Antibody Fv design against a Clostridiaceae DUF3343 domain-containing protein

Target sequence (residues written without a prefix): MEEFYLLTFKNTHDAIGCEKLLKEKKLMLQIMPTPTSMTKSCGISIKVSKESIEEIKALINRNELSVKVIYLYIERQFTVINIDK

Starting Fv (heavy chain H: and light chain L:, each numbered sequentially): VH: DVQLQESGPSLVKPSQTLSLTCSVTGDGVSKRSWSWIRKFPGNRLEYMGYVSSSGSTHYNPSLKSRISITRDTSKNQYYLDLNSVTTEDTATYYCANYKLEYWGQGTLVTVSA VL: DIVLTQSPATLSVTPGNSVSLSCRASQSVNDKLHWYQQKSHESPRLLIKYASDRASGIPSRFRGRGRGTRFRLSINSVETEDFGMYFCQQSYYLPFTFGGGTKLEIK

The two are predicted to dock like this:
């Protein structure tokens, strides 16, 4: 039962800023290499749990995080989700 | 050898809730993620949403306030509830696995006064 | 939502001839584009997954190709059982979306 979200970034600065903010907010995260199929993204990605995703979307909508794409992972498949409200 | 079968009413009145059951054999309903899809008159297919193996749901935004997908692992079934239906909801409804590899036979639901 | 545009809407063919069906996506779906056949009064049948991989039990006369925004399904030497509707479907973005279909009919 592997289900999570993966955050990707346009550059390393945004990835580091995201890691810092999520740690300040005590949200579970795991740094991982960006899968090679996700082109035009920086090589650092952040895995987060399904329980955190609504708060993370809220942070993005308030411009407190700069995230390029949010991927949902279920059944061994990544799928892009819509960040818009 | 996964098999899916839709069941439920073929006629529903406007403003009521459309409720359908998908019975699954050949796999446990808790072991996979499961979808609902509908096909309107005129051959337009619409993905409605899924329930994941962990119980999480995701709904097409066009249906978000009206749709609920649930499951009962003891009966090996999952369900579609679509609230406040109109004639625009007349369609053939299919259950399928998340990756849309296995489909039920489909059930026509007509919404009419 | 990702719009999938299928062309042509209808394709008339004599059995034994070959055809090619198109699906264009409004933005890149990488290789997450799948093809289904649906005959009258039947559920959709998966033919091709991930642009080019035939599903189990699908004859080799069905071949898919493409990546990004442009995809094709080829049917070599069409047989009488091949007539019906063909849909493309993308699984790169939620919600998943389907093309409007191509009807393959006997000429």
């Amino acid at each position: 039962m592997e289900e999570f979200y993966l955050l990707t970034f346009k550059n390393t600065h945004d990835a580091i800023g995201c890691e810092k903010l999520l740690k300040e907010k005590k949200l579970m995260l795991q740094i991982m290499p960006t899968p090679t199929s996700m082109t035009k993204s920086c090589g650092i990605s952040i895995k987060v749990s399904k329980e955190s995703i609504e708060e993370i979307k809220a942070l993005i909508n308030r411009n407190e995080l700069s995230v390029k794409v949010i991927y949902l992972y279920i059944e061994r498949q990544f799928t892009v989700i819509n960040i818009d409200k | 050898d996964v098999q899916l079968q839709e069941s439920g009413p073929s006629l529903v009145k406007p403003s009521q809730t459309l409720s359908l059951t998908c019975s699954v054999t050949g796999d446990g309903v808790s072991k996979r993620s499961w979808s609902w899809i509908r096909k309107f008159p005129g051959n337009r297919l619409e993905y409605m949403g899924y329930v994941s193996s962990s119980g999480s749901t995701h709904y097409n935004p066009s249906l978000k306030s009206r749709i609920s997908i649930t499951r009962d692992t003891s009966k090996n079934q999952y369900y579609l509830d679509l609230n406040s239906v109109t004639t625009e909801d007349t369609a053939t409804y299919y259950c399928a696995n998340y990756k849309l590899e296995y489909w039920g036979q489909g059930t026509l639901v007509t919404v009419s006064a | 939502d990702i719009v999938l545009t299928q062309s042509p809407a209808t394709l008339s063919v004599t059995p034994g001839n070959s055809v090619s069906l198109s699906c264009r996506a409004s933005q890149s779906v990488n290789d997450k584009l799948h093809w289904y056949q649906q005959k009258s009064h039947e559920s959709p049948r998966l033919l091709i997954k991930y642009a080019s991989d035939r599903a189990s039990g699908i004859p080799s006369r069905f071949r898919g190709r493409g990546r990004g925004t442009r995809f094709r399904l080829s049917i070599n030497s069409v047989e009488t059982e091949d007539f019906g509707m063909y849909f493309c479907q993308q699984s790169y973005y939620l919600p998943f979306t389907f093309g409007g279909g191509t009807k393959l009919e006997i000429k």

All structures and outcomes here are computational predictions, and none has been measured in a laboratory.

Trial 1. H:Tyr50 to Met and L:Tyr50 to Asn. Predicted affinity rises over the starting design. H:Tyr50 lies against Leu72 and Ile74, whereas the methionine only grazes Ile74, and H:His58 now meets Leu72. L:Asn50 gives up the tyrosine's hydrogen bond to Gln77, and H:Ser56 loses its bond to Lys50. With contacts mostly lost, the gain has no clear explanation. Both mutations are carried forward, and this design becomes the reference.

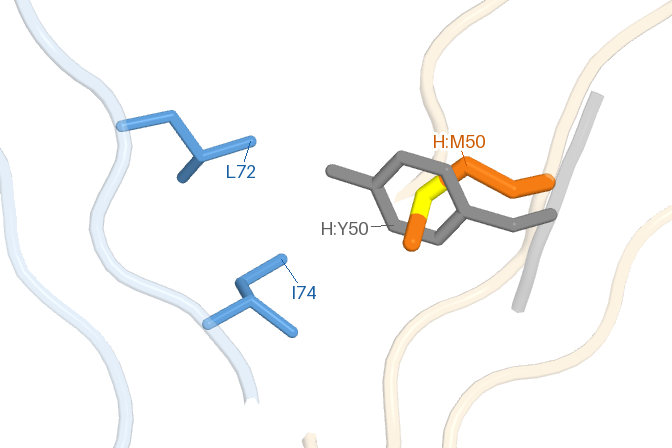
H:Tyr50 to Met beside Leu72 and Ile74, with the old side chain gray, the new one orange and target residues blue. Only one of the repeated predictions is pictured each time, with dashes for its possible hydrogen bonds; the discussion ignores those that don't recur across predictions.

Trial 2. H:Ser52 to Lys and L:Leu94 to Asn. The pair is predicted to be severely damaging. The lysine turns a hydrogen bond to Glu3 into a salt bridge, but nearby H:Ser54 loses its hydrogen bonds to Lys50, and H:His58 leaves Leu72. L:Asn94 keeps the backbone pairing with Val80 and replaces packing against Thr79 with a hydrogen bond. The new polar contacts may not repay the cost of stripping water from these groups.

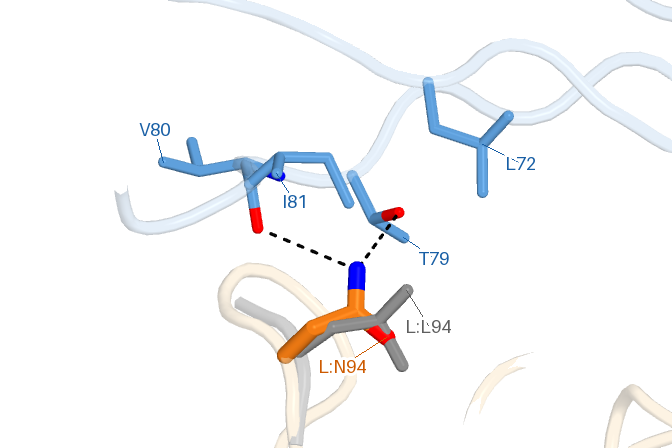
L:Leu94 to Asn, with target Leu72, Thr79, Val80 and Ile81.

Trial 3. H:Ser33 to Ala and H:Ser56 to Trp. Predicted affinity is essentially unchanged, so the reference stands. H:Ala33 preserves the hydrogen bond to Glu75, which comes from its backbone. The tryptophan exchanges a hydrogen bond to Glu3 for broad contact with a patch that includes Glu3, Phe4, Tyr5, Lys50 and Leu72. H:Ser53 gains bonds to Glu3 while H:Ser54 loses those to Lys50, so gains and losses may cancel.

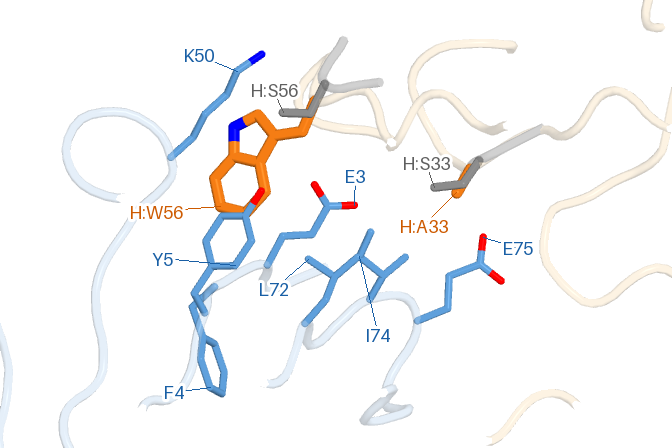
H:Ser56 to Trp and H:Ser33 to Ala, with target residues including Glu3, Tyr5, Lys50 and Glu75.

Trial 4. H:Ser33 to Asn and H:Ser56 to Val. This combination is predicted to be tolerated, with no gain to carry forward. H:Asn33 bonds to Glu75 through its side chain instead of its backbone and touches Ile74. Valine has no hydroxyl to offer Glu3 and rests against Lys50. H:Ser54 again loses its bonds to Lys50, suggesting that the interface can manage without them.

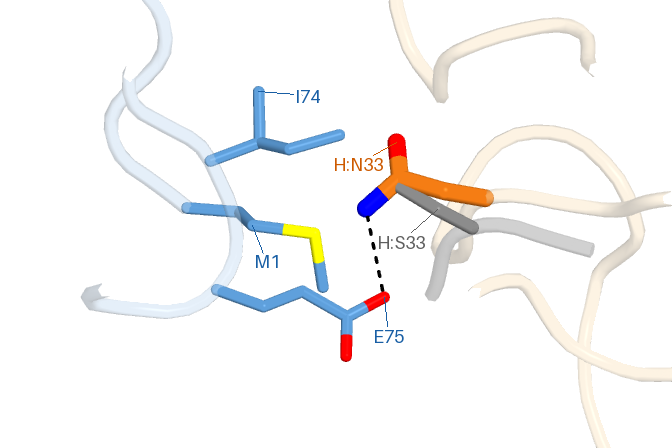
H:Ser33 to Asn, with target Met1, Ile74 and Glu75.

Trial 5. H:Tyr98 to Val and L:Tyr93 to His. Predicted affinity holds level, and the reference stays. In CDR-H3, the valine keeps contact with Glu75 but loses the tyrosine's packing against Ile74 and its hydrogen bond to Thr79. In CDR-L3, the histidine still lies against Val80, extends to Ile81, and adds hydrogen bonds to Asn82 and the Val80 backbone. One change may offset the other, or both may matter little.

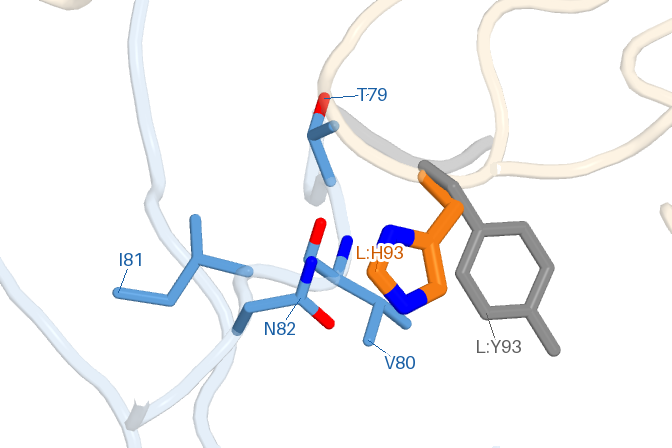
L:Tyr93 to His, with the target stretch from Thr79 to Asn82.

Trial 6. H:Ser54 to Asp and H:Tyr98 to Glu. Predicted affinity falls sharply. H:Ser54 hydrogen-bonds to both Glu3 and Lys50, a role that suits a neutral hydroxyl able to donate and accept. Aspartate forms a salt bridge with Lys50 but brings negative charge close to Glu3. H:Glu98 loses Ile74 and Thr79 and remains against the acidic Glu75. Charge repulsion is a plausible cause at either site.

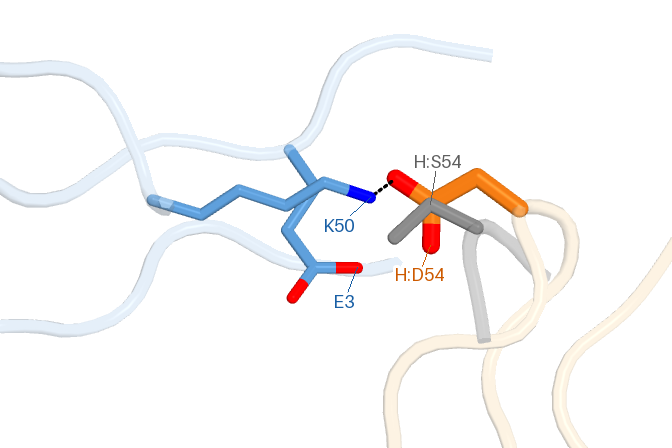
H:Ser54 to Asp, with target Glu3 and Lys50.

Trial 7. H:Ser54 to Trp and H:Ser56 to Tyr. Together they are predicted to be damaging. The tryptophan lies against Glu3 and Lys50 without the serine's hydrogen bonds, and the tyrosine drops the bond to Glu3 and only brushes Tyr5. A new bond from H:Ser53 to Glu3 apparently does not compensate. Since a large ring at H:56 is tolerated in trial 3, bulk at H:54 is the likelier problem.

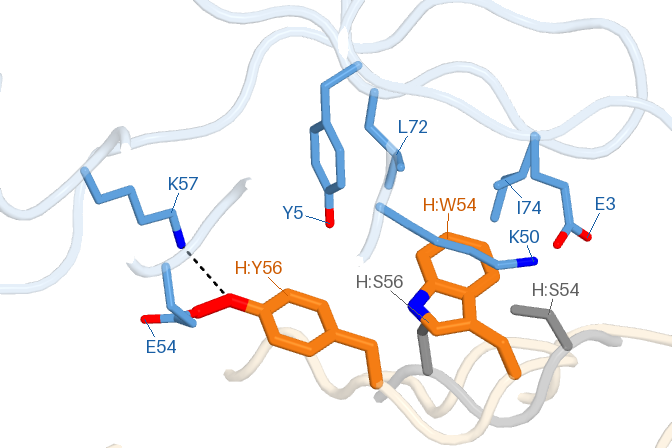
H:Ser54 to Trp and H:Ser56 to Tyr, with target residues including Glu3, Tyr5 and Lys50.

Trial 8. H:Ser52 to Gly and L:Ser91 to Asp. Predicted affinity falls. Glycine removes a hydroxyl that bonds to Glu3. Where L:Ser91 scarcely reaches Thr79, the aspartate hydrogen-bonds to Gln77, but H:Lys99 loses its packing against Gln77, as does H:Tyr98 against Glu75. The cost could come from the missing serine bond, the disturbed CDR-H3 contacts, or both.

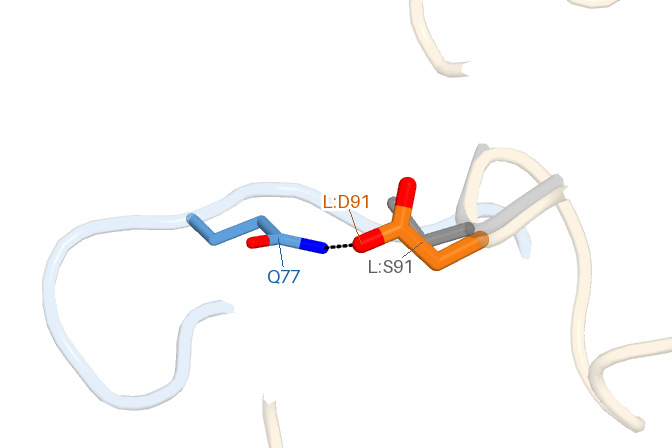
L:Ser91 to Asp, with target Gln77.

Trial 9. H:Ser52 to Asp and H:Tyr98 to Asn. The result is a large fall in predicted affinity. H:Asp52 reaches Lys50 for a salt bridge, but puts a like charge beside Glu3, the serine's hydrogen-bond partner. H:Asn98 only skims Ile74 and Glu75 and lacks the bond to Thr79, while H:Lys99 releases the Glu75 backbone. Repulsion and thinner packing probably outweigh the new bonds from H:Ser53 and H:Ser54 to Glu3.

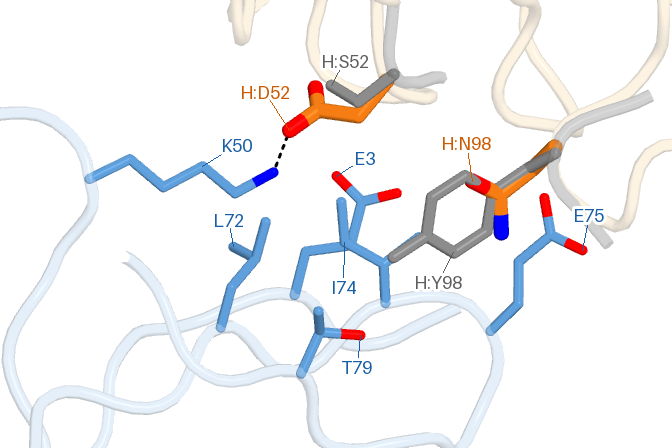
H:Ser52 to Asp and H:Tyr98 to Asn, with target residues including Glu3, Lys50, Ile74 and Glu75.

Trial 10. H:Met50 to Ser and L:Tyr92 to Asp. The pair is predicted to be tolerated but does not displace the reference. H:Ser50 gives up only a faint contact with Ile74. L:Asp92 loses the ring's packing against Val80 yet keeps the backbone hydrogen bond to it. That bond needs no particular side chain, which may explain why so different a residue fits.

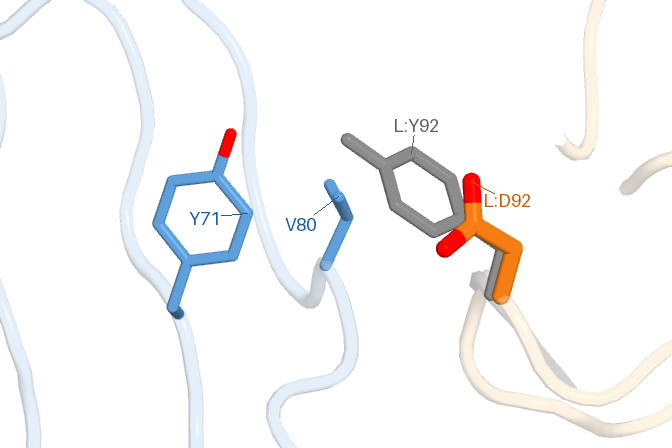
L:Tyr92 to Asp, with target Tyr71 and Val80.

Trial 11. L:Asn30 to Lys and L:Ser91 to Ile. Predicted affinity hardly moves, and neither mutation is kept. The old residues make only glancing contact, L:Asn30 with Ser37 and L:Ser91 with Thr79. The lysine also approaches Thr39 and the isoleucine Gln77, but just as lightly, so the larger side chains seem to add nothing firm.

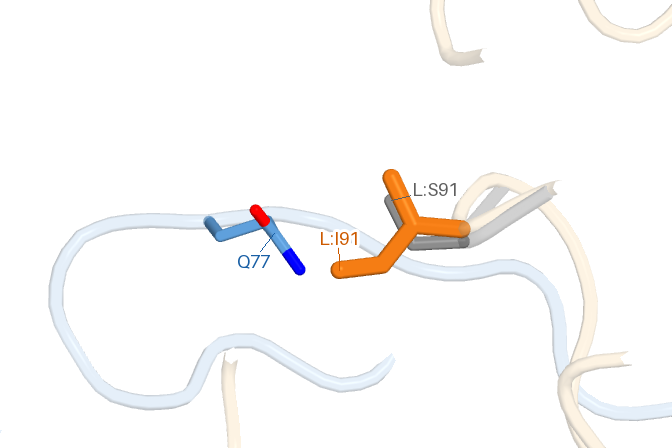
L:Ser91 to Ile, with target Gln77.

Trial 12. H:Ser52 to Tyr and H:Tyr98 to Arg. These mutations are predicted to be strongly damaging as a pair. H:Tyr52 trades the hydrogen bond to Glu3 for packing against Leu72 and Ile74. H:Arg98 gains a salt bridge with Glu75 and a hydrogen bond to Gln77 but loses Ile74 and Thr79. Meanwhile H:His58 leaves Leu72 and H:Lys99 loses its bond to the Glu75 backbone, suggesting that the new contacts form at their neighbours' expense.

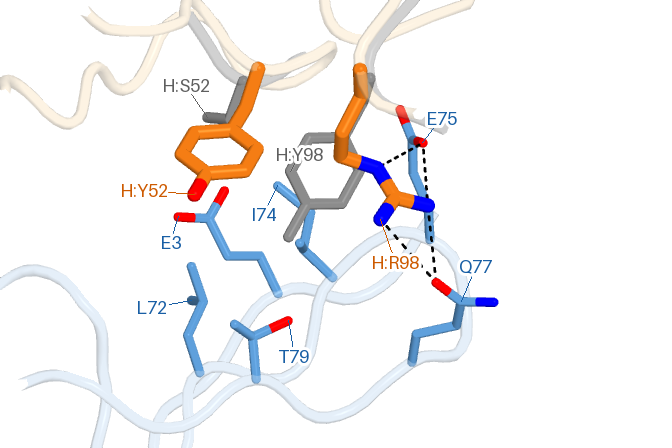
H:Tyr98 to Arg and H:Ser52 to Tyr, with target Glu3, Leu72, Ile74, Glu75, Gln77 and Thr79.

Trial 13. H:Ser53 to Gly and L:Ser91 to Gly. There is no appreciable change in predicted affinity, and the reference is retained. Neither serine nor glycine at H:53 makes a lasting target contact, and L:91 stays at the fringe of Thr79, now also near Gln77. These two hydroxyls appear to contribute little.

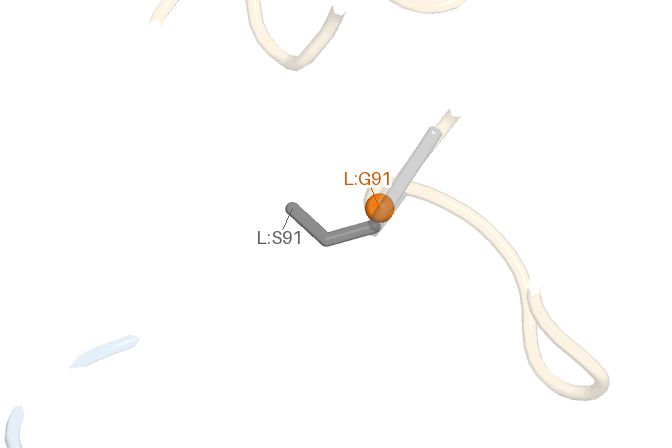
L:Ser91 to Gly, with no target residue near enough to be drawn.

Trial 14. L:Asn50 to Tyr and L:Tyr93 to Lys. The combination is predicted to be advantageous and becomes the reference. Restoring the starting tyrosine at L:50, where asparagine has no stable contact, recovers the hydrogen bond to Gln77. L:Lys93 keeps the packing against Val80 and adds a hydrogen bond to Asn82, as suits a long aliphatic chain with a polar tip. Elsewhere, L:Lys32 gains a bond to the Phe78 backbone and L:Leu94 leaves Ile81. The added bonds plausibly explain the gain, though neither mutation is tested alone.

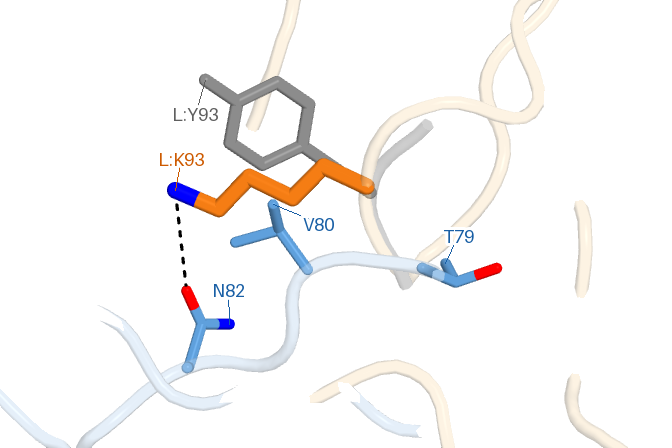
L:Tyr93 to Lys, with target Thr79, Val80 and Asn82.

Trial 15. H:Lys99 to Ser and L:Leu94 to Trp. Predicted affinity roughly matches that of the new reference, which stays. H:Ser99 loses the lysine's contacts with Glu75 and Gln77. L:Trp94 keeps the backbone bond to Val80 but not the packing against Thr79. H:His58 also parts from Tyr5, and H:Tyr98 loses its bond to Thr79. New contacts may compensate: H:Met50 with Ile74, H:Ser56 with Lys50, and L:Lys32 with Gln77.

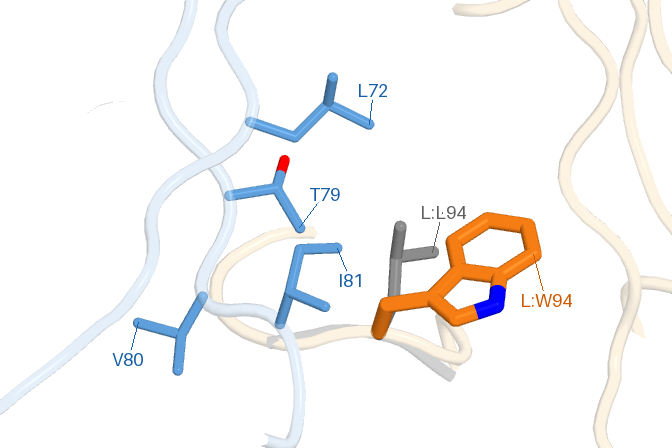
L:Leu94 to Trp, with target Leu72, Thr79, Val80 and Ile81.

The best design overall comes from trial 14, with a confidently modelled interface and a predicted affinity far above the starting design's. Because L:50 returns to tyrosine, its only net mutations are H:Tyr50 to Met and L:Tyr93 to Lys.

Final Fv: VH: DVQLQESGPSLVKPSQTLSLTCSVTGDGVSKRSWSWIRKFPGNRLEYMGMVSSSGSTHYNPSLKSRISITRDTSKNQYYLDLNSVTTEDTATYYCANYKLEYWGQGTLVTVSA VL: DIVLTQSPATLSVTPGNSVSLSCRASQSVNDKLHWYQQKSHESPRLLIKYASDRASGIPSRFRGRGRGTRFRLSINSVETEDFGMYFCQQSYKLPFTFGGGTKLEIK

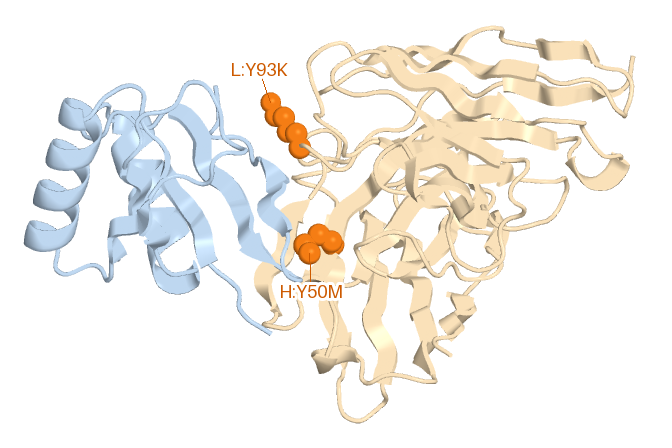
The final complex, with the target pale blue, the binder pale orange and the side chains that differ from the start as orange spheres.

Against this target, the predictions favor small, neutral hydrogen-bonding side chains facing Glu3 and Lys50, specifically serines at H:52 and H:54. Every trial that replaces either lowers predicted affinity, although always alongside a second mutation. H:56 is more permissive. H:His58 covers Tyr5 and Leu72, while H:Tyr98 spans Ile74, Glu75 and Thr79. Valine at H:98 is tolerated in one pairing. Glutamate, asparagine and arginine there accompany large losses, but each comes with a change at H:52 or H:54.

On the light chain, L:92 and L:94 hold Val80 through backbone hydrogen bonds that survive every substitution tried. Around this pairing, the favored design has L:Tyr50 bonding to Gln77, L:Lys32 to the Phe78 backbone and L:Lys93 to Asn82, together with methionine in place of tyrosine at H:50. The predictions argue against charge or bulk at H:52 and H:54, especially an acid beside Glu3, against glycine at H:52, and against giving up existing hydrogen bonds and packing for the sake of a salt bridge.